Scientist: A tryptophan sits among the helices of our site on the PRD domain of DagR, a transcriptional regulator from Salmonella typhimurium. The binder is an 80-residue helical minibinder.

The target sequence is: RYGDQIEERVTLLIGCVEQVLGFSLPENLVNPLRKHFLALIGYVQRGLIPQLYSSSLILDRCKDEYDNATLLCRKINELLHIQCPATEVVWLCLFLKECRHYRQRI

The starting binder is: GVQEVLELVEEVRDAARKGDTEKMLRVYLQLLETVLEIIEDDEENDDIPEQDKEREFEIIRNSLTDLFADLIEAQAELAQ

This is the structural model for those sequences.
Amino acid sequence: RYGDQIEERVTLLIGCVEQVLGFSLPENLVNPLRKHFLALIGYVQRGLIPQLYSSSLILDRCKDEYDNATLLCRKINELLHIQCPATEVVWLCLFLKECRHYRQRI
Amino acid sequence: GVQEVLELVEEVRDAARKGDTEKMLRVYLQLLETVLEIIEDDEENDDIPEQDKEREFEIIRNSLTDLFADLIEAQAELAQ
């Protein structure tokens, strides 16, 4: 029942990811992204994963993805009413970098 | 490659279950570095079939998603 609103908000977040990428994601990338956002709600509400030390590595290797992931985390916080841990920025950086390499291969 | 990612994921999971936060964070950084190297190397390696590259990334994404879910459950069990 609450899942109907959460599913709609997750669908909006997937659209935000497609907007920052500039292309639509195929279903094999949409499905794991949806699963990730649903899992994110669960673990953030129950407790926080310890802070992970990755910011200099990410800024050296994924600067553009980092800027987009930061924007996405603000949207996640608004739509899901959570406070994203630093690791969410890292996960989104890796996902965005993978999606852009996928785009280059097609 | 992907086998190293899976091994590092298991090391992070094990450290988290033991409450070894320092090791968990250190191994997690190694995991991130390894994933980034795979992403960057796959762009340069045209010898790998495209379907295999897609399968590699599917395995990596699923492993990371499952790791986070397991870390939440492990922390909840310790808090009880």
């Amino acid at each position: 029942r609450y899942g109907d609103q959460i599913e709609e908000r997750v669908t909006l977040l997937i659209g935000c990811v497609e907007q920052v990428l500039g292309f639509s994601l195929p279903e094999n990338l949409v499905n794991p992204l949806r699963k990730h956002f649903l899992a994110l709600i669960g673990y953030v509400q129950r407790g926080l994963i310890p802070q992970l030390y990755s910011s200099s590595l990410i800024l050296d290797r994924c600067k553009d993805e980092y800027d987009n992931a930061t924007l996405l985390c603000r949207k996640i916080n608004e739509l899901l009413h959570i406070q994203c841990p630093a690791t969410e920025v890292v996960w989104l950086c890796l996902f965005l970098k993978e999606c852009r390499h996928y785009r280059q291969r097609i | 490659g992907v086998q190293e990612v899976l091994e590092l994921v298991e090391e992070v999971r094990d450290a988290a279950r033991k409450g070894d936060t320092e090791k968990m964070l250190r191994v997690y950084l190694q995991l991130l570095e390894t994933v980034l190297e795979i992403i960057e190397d796959d762009e340069e390696n045209d010898d790998i079939p495209e379907q295999d590259k897609e399968r590699e990334f599917e395995i990596i994404r699923n492993s990371l998603t499952d790791l986070f879910a397991d870390l939440i459950e492990a922390q909840a069990e310790l808090a009880q």

Colleague: Every structure and binding effect here is computed, so however reasonable they sound, none is a measurement. In the model, the binder's second and third helices lie against the target, and the third meets that tryptophan, Trp91.

Scientist: Binder Thr21, on helix 2, has no lasting target contact. If I order Thr21 to Ile, should I expect better or worse binding?

Colleague: Neither, it's predicted to be about the same. Isoleucine finds no steady partner either, and the start remains the running best.

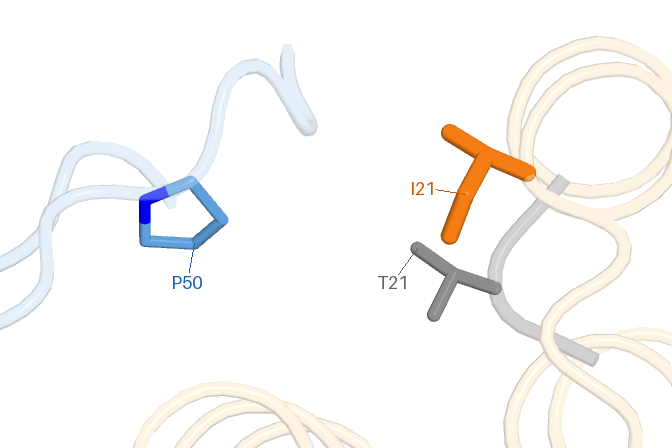
Thr21 to Ile near target Pro50, with the old side chain gray, the new one orange and target residues blue. Throughout, dashed lines are the polar contacts of just the one model drawn; the text goes by what most predictions agree on, which may be fewer bonds.

Scientist: Binder Leu6, on helix 1, and Met24, on helix 2, also lack steady partners. Is Leu6 to Lys with Met24 to Ala a gain, a loss or neutral?

Colleague: Neutral, by prediction. The pose shifts, but neither new side chain engages the target, and neither is kept.

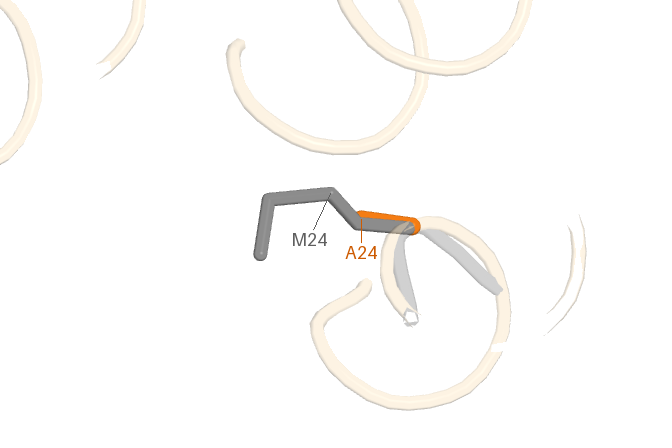
Met24 to Ala, with the old binder laid onto the new pose.

Scientist: On helix 3, Glu54 rests against target Tyr102, and Ile72 against target Tyr43. Does Glu54 to Leu with Ile72 to Ala reduce binding?

Colleague: No, predicted binding increases greatly, making this the running best. Leu54 keeps the tyrosine contact, while Ala72 nestles among target Tyr43, Leu48 and Pro50. Leucine may suit an aromatic neighbor better, and alanine may let the helix sit closer, but neither mutation can be credited alone.

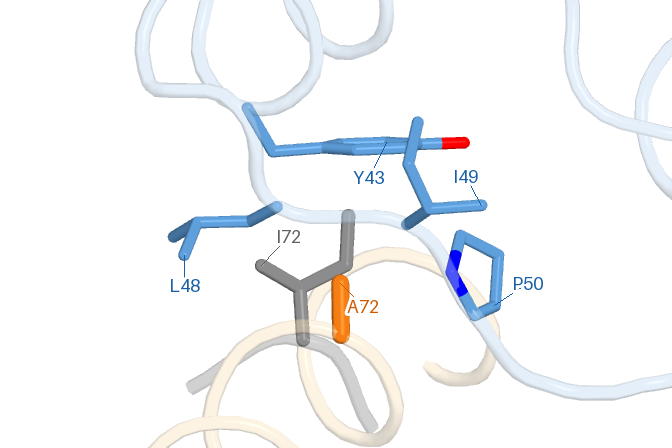
Ile72 to Ala beside target Tyr43, Leu48, Ile49 and Pro50, with the old binder laid onto the new pose.

Scientist: Asp46, in a binder loop, forms a salt bridge with target Arg105. Would Asp46 to Tyr bind better or worse?

Colleague: About the same in the model, so aspartate stays. Tyrosine only grazes that arginine, suggesting the bridge is dispensable.

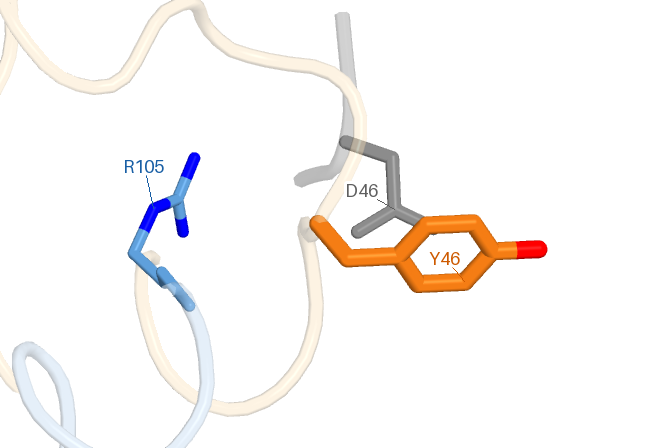
Asp46 to Tyr beside target Arg105.

Scientist: Tyr28, on helix 2, leans against Leu52 in a target loop. How would you label Tyr28 to Met?

Colleague: A large predicted loss. Methionine meets target Tyr53 instead, and binder Met24 also loses touch with target Leu52. A flexible chain probably supports this loop less well than a broad ring.

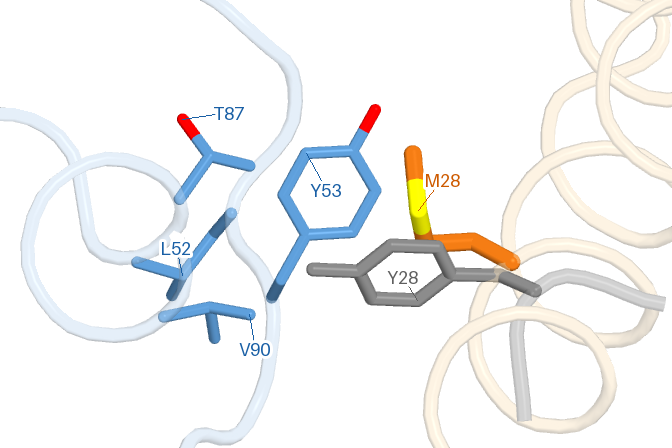
Tyr28 to Met among target Leu52, Tyr53, Thr87 and Val90.

Scientist: Leu32 on helix 2 touches target Val90, and Phe57 on helix 3 touches target Glu98. Does Leu32 to Trp with Phe57 to Ser weaken binding?

Colleague: Yes, predicted binding falls sharply. Tryptophan reaches target Ile58, Val90 and Leu94, and serine hydrogen-bonds to target Glu98, but binder Arg61 loses its hold on target Pro32 and Trp91. Crowding by tryptophan, removal of the phenyl ring, or both could be responsible.

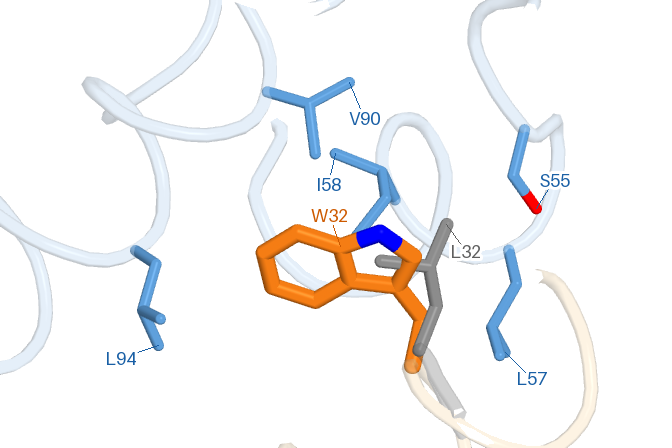
Leu32 to Trp among target Leu57, Ile58, Val90 and Leu94.

Scientist: Back to binder Tyr28 and its contact with target Leu52. Would Tyr28 to Leu be a better or worse order than the running best?

Colleague: Much worse; computed binding drops. Leucine still touches target Leu52, but binder Met24 and Phe68 no longer do. Together with the methionine result, this suggests that tyrosine organizes the surrounding packing in a way hydrophobicity alone cannot.

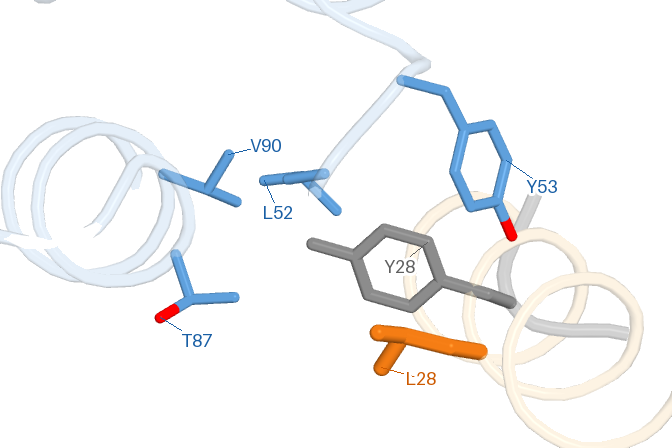
Tyr28 to Leu among target Leu52, Tyr53, Thr87 and Val90.

Scientist: Phe68, on helix 3, lies against target Leu52, Thr87 and Trp91. Gain, loss or neutral for Phe68 to Asn?

Colleague: Neutral in the prediction, so phenylalanine stays. Asparagine merely brushes its neighbors, including target Thr87 and Trp91. The contacts don't explain why losing the ring costs so little.

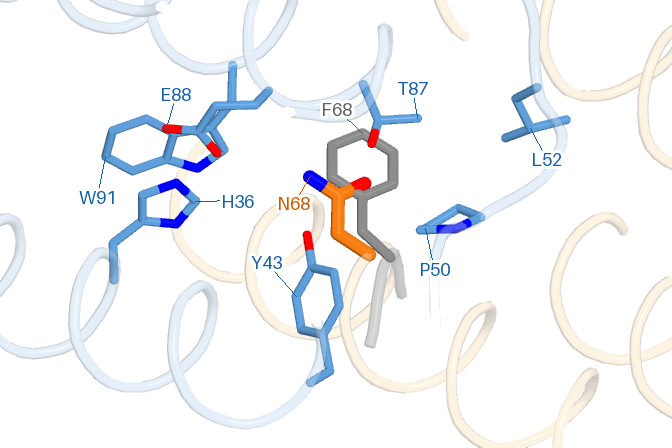
Phe68 to Asn near target His36, Tyr43, Leu52, Thr87 and Trp91.

Scientist: Does Leu32 to Ile, where the binder meets target Val90, reduce binding?

Colleague: No, modelled binding holds. Isoleucine keeps that contact and adds target Ile58, so a similarly sized hydrophobic residue seems acceptable. The running best is unchanged.

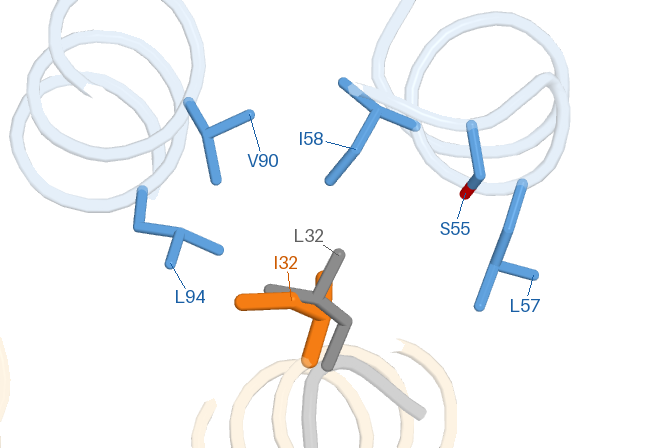
Leu32 to Ile among target Leu57, Ile58, Val90 and Leu94.

Scientist: Binder Arg61, on helix 3, touches target Pro32, Trp91 and Phe95, with a backbone hydrogen bond to that tryptophan and a salt bridge to target Glu98. Is Arg61 to Met better or worse?

Colleague: Far better; predicted binding improves, and this becomes the running best. Methionine keeps the backbone bond and settles against target Trp91, Leu94 and Phe95. That greasy patch probably prefers an uncharged chain, since burying a charge means stripping away its water, a cost a salt bridge may not repay.

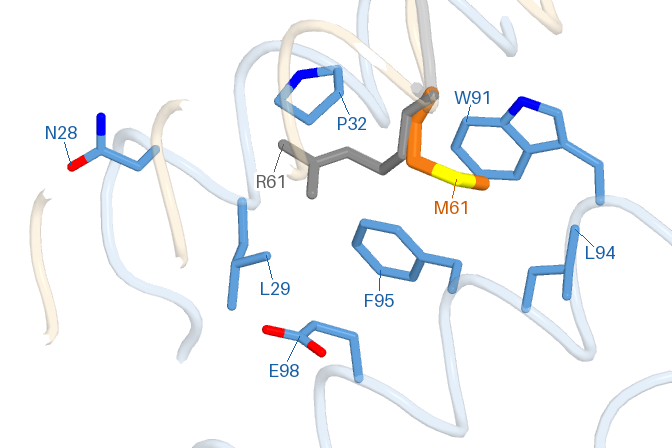
Arg61 to Met among target Pro32, Trp91, Leu94, Phe95 and Glu98.

Scientist: Leu25, on helix 2, sits against target Tyr53. What label does Leu25 to Gln get?

Colleague: A predicted gain, carried forward as the running best. Glutamine retains the contact and hydrogen-bonds to that tyrosine's backbone. Loops often leave backbone groups unpaired, and satisfying one likely helps here.

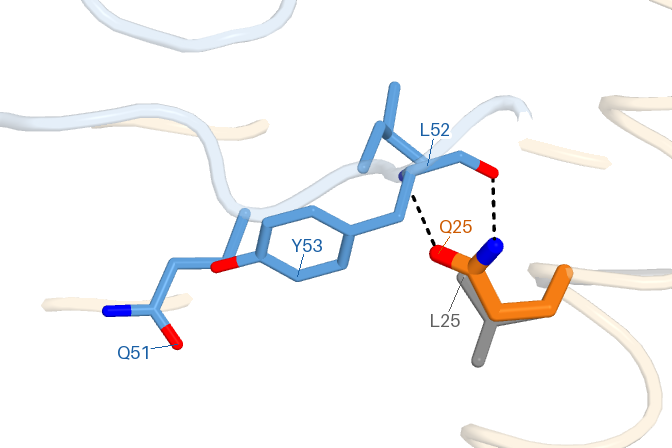
Leu25 to Gln beside target Gln51, Leu52 and Tyr53.

Scientist: Glu40, on helix 2, pairs with the target's own Arg61, while binder Phe57 touches target Leu29, Phe95 and Glu98. Does Glu40 to Tyr with Phe57 to Tyr cost any binding?

Colleague: No, it's expected to hold, though neither is kept. Tyr40 has no stable partner, while Tyr57 touches target Glu98 and hydrogen-bonds to target His101. Binder Glu37 takes over the salt bridge, which may compensate.

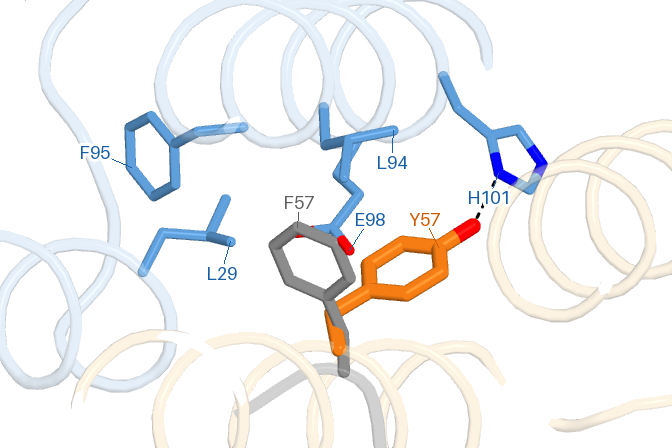
Phe57 to Tyr among target Leu29, Phe95, Glu98 and His101.

Scientist: Glu43, on helix 2, touches and hydrogen-bonds to target His101. If I order Glu43 to Leu, do I get better or worse binding?

Colleague: Neither, according to the prediction, so glutamate stays. Leucine lies against target His101 and Gln104, perhaps trading the hydrogen bond for packing of similar value.

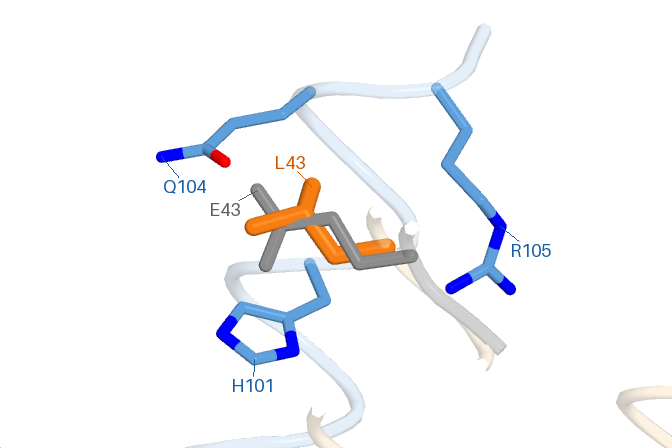
Glu43 to Leu beside target His101, Gln104 and Arg105.

Scientist: Asn62, on helix 3, contacts target Lys35. Label Asn62 to Trp for me.

Colleague: Neutral in the model, and not kept. The ring adds contact with target Pro32, but binder Thr65 loses its contact with the lysine, so the changes may cancel.

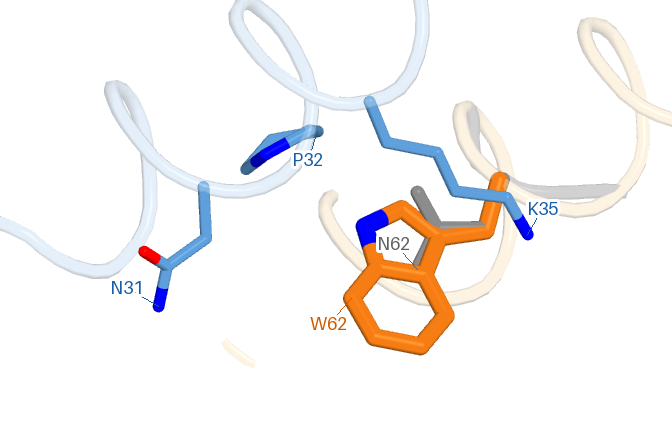
Asn62 to Trp beside target Asn31, Pro32 and Lys35.

Scientist: Asp42, on helix 2, sits near the like charge of target Glu98. Binder Ala72 fits against target Tyr43, Leu48, Ile49 and Pro50. Does Asp42 to Tyr with Ala72 to Glu reduce binding?

Colleague: Yes, it reduces predicted binding, so both are dropped. Tyr42 only skims target Glu98 and Arg105. Glu72 gains a salt bridge with target Arg46 but loses target Pro50. A larger, charged residue may suit that mostly nonpolar niche poorly, though the two effects can't be separated.

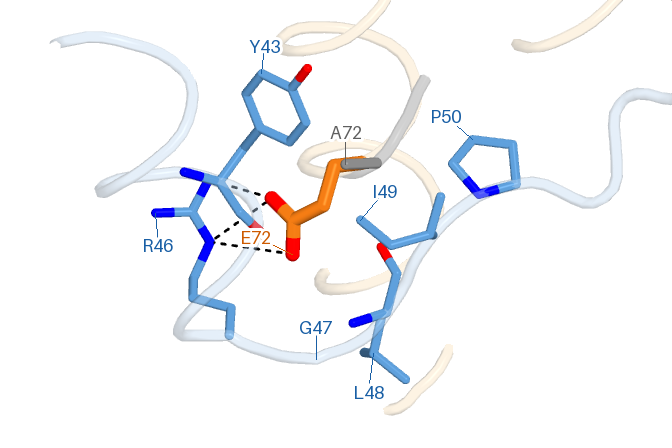
Ala72 to Glu among target Tyr43, Arg46, Leu48, Ile49 and Pro50.

Scientist: Binder Leu29, on helix 2, touches target Ser54. Would Leu29 to Tyr bind better or worse than the running best?

Colleague: About the same, as computed, so leucine stays. Tyrosine contacts target Leu57 instead, apparently an even exchange.

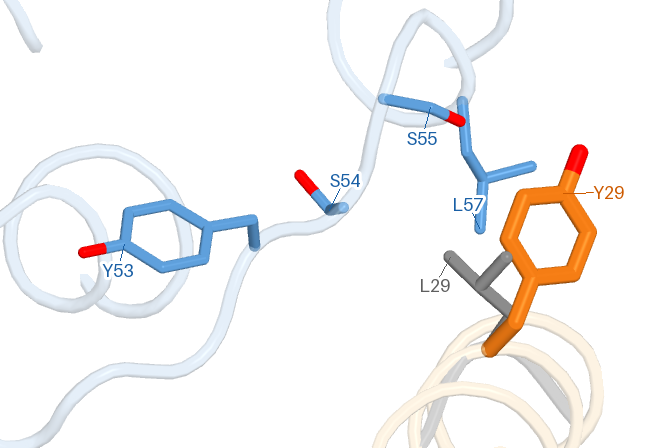
Leu29 to Tyr beside target Tyr53, Ser54, Ser55 and Leu57.

Scientist: Glu58, on helix 3, rests on target Pro32. Is Glu58 to Ala a gain, a loss or neutral?

Colleague: Predicted neutral, and not carried forward. Alanine still reaches the proline, suggesting the acidic group adds little.

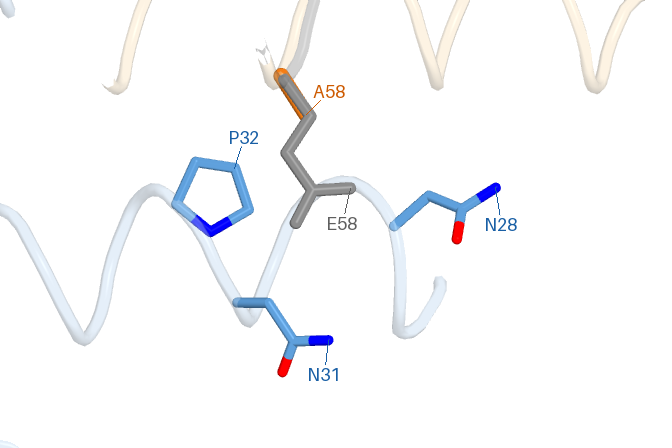
Glu58 to Ala beside target Asn28, Asn31 and Pro32.

Scientist: Leu36, on helix 2, spans target Leu57, Arg61, Leu94 and Lys97. Does Leu36 to Ile lower binding?

Colleague: No, predicted binding holds, and leucine stays. Isoleucine retains only target Arg61 and Leu94, but new salt bridges, including binder Glu40 with target Lys97, may make up the difference.

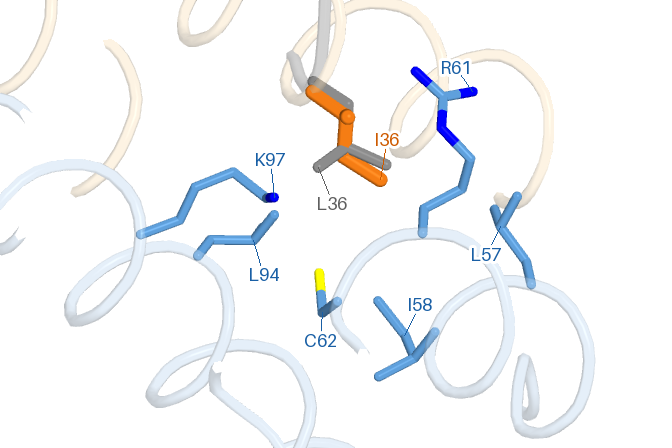
Leu36 to Ile among target Leu57, Arg61, Leu94 and Lys97.

Scientist: Binder Glu43 bonds to target His101, and binder Phe68 touches target Pro50, Leu52, Thr87 and Trp91. Would Glu43 to Arg with Phe68 to Tyr be a better or worse order?

Colleague: Neither; expected binding is about the same. Arginine lies against the histidine and hydrogen-bonds to target Gln104, while tyrosine keeps the old ring's partners. Both positions seem tolerant, as their other variants suggest.

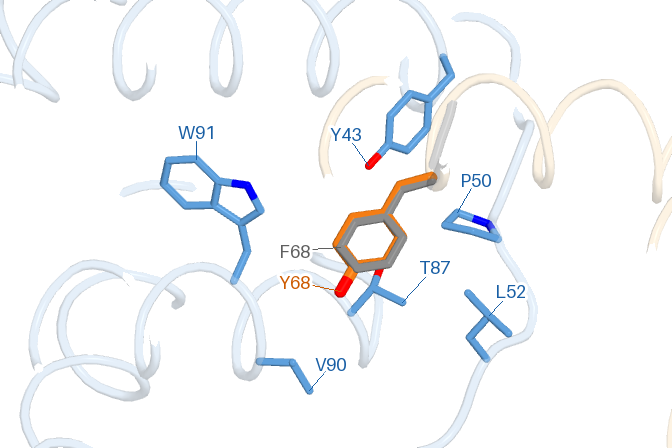
Phe68 to Tyr among target Pro50, Leu52, Thr87 and Trp91.

Scientist: Which design ranks best overall?

Colleague: The one combining Leu25 to Gln, Glu54 to Leu, Arg61 to Met and Ile72 to Ala. It is predicted to bind far better than the start, with a confidently modelled interface.

Its sequence is: GVQEVLELVEEVRDAARKGDTEKMQRVYLQLLETVLEIIEDDEENDDIPEQDKLREFEIIMNSLTDLFADLAEAQAELAQ

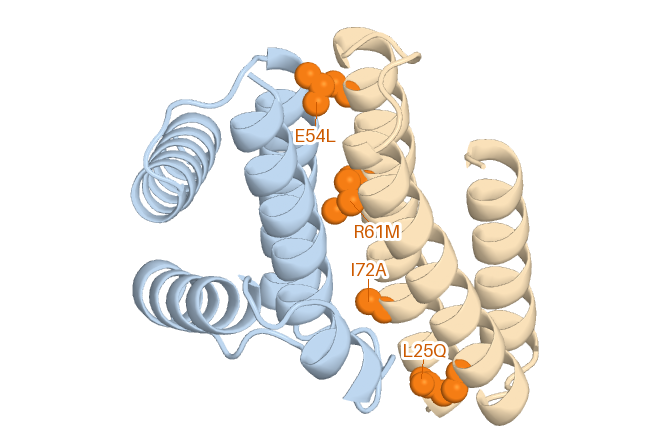
The final complex, with the target pale blue, the binder pale orange and side chains that differ from the start as orange spheres.

Scientist: So what does this target want from a binder?

Colleague: The predictions favor two helices covering its hydrophobic surface and supporting the adjacent loop. Binder position 61 does best with nonpolar methionine against target Trp91, Leu94 and Phe95, while leucine or isoleucine serves at binder positions 32 and 36. At the loop, they favor binder Tyr28 against target Leu52, and binder Gln25 bonding to the backbone of target Tyr53. Binder Leu54 and Ala72 are favored as a pair, with leucine by target Tyr102 and the small alanine by target Tyr43 and Pro50.

They argue against replacing binder Tyr28 with methionine or leucine, or putting arginine on the hydrophobic patch. They also disfavor the binder combinations of Trp32 with Ser57 and Tyr42 with Glu72. Binder positions 43, 46, 58, 62 and 68 tolerate the changes tried without benefit, and an extra salt bridge or a bigger side chain is no guarantee of better predicted binding.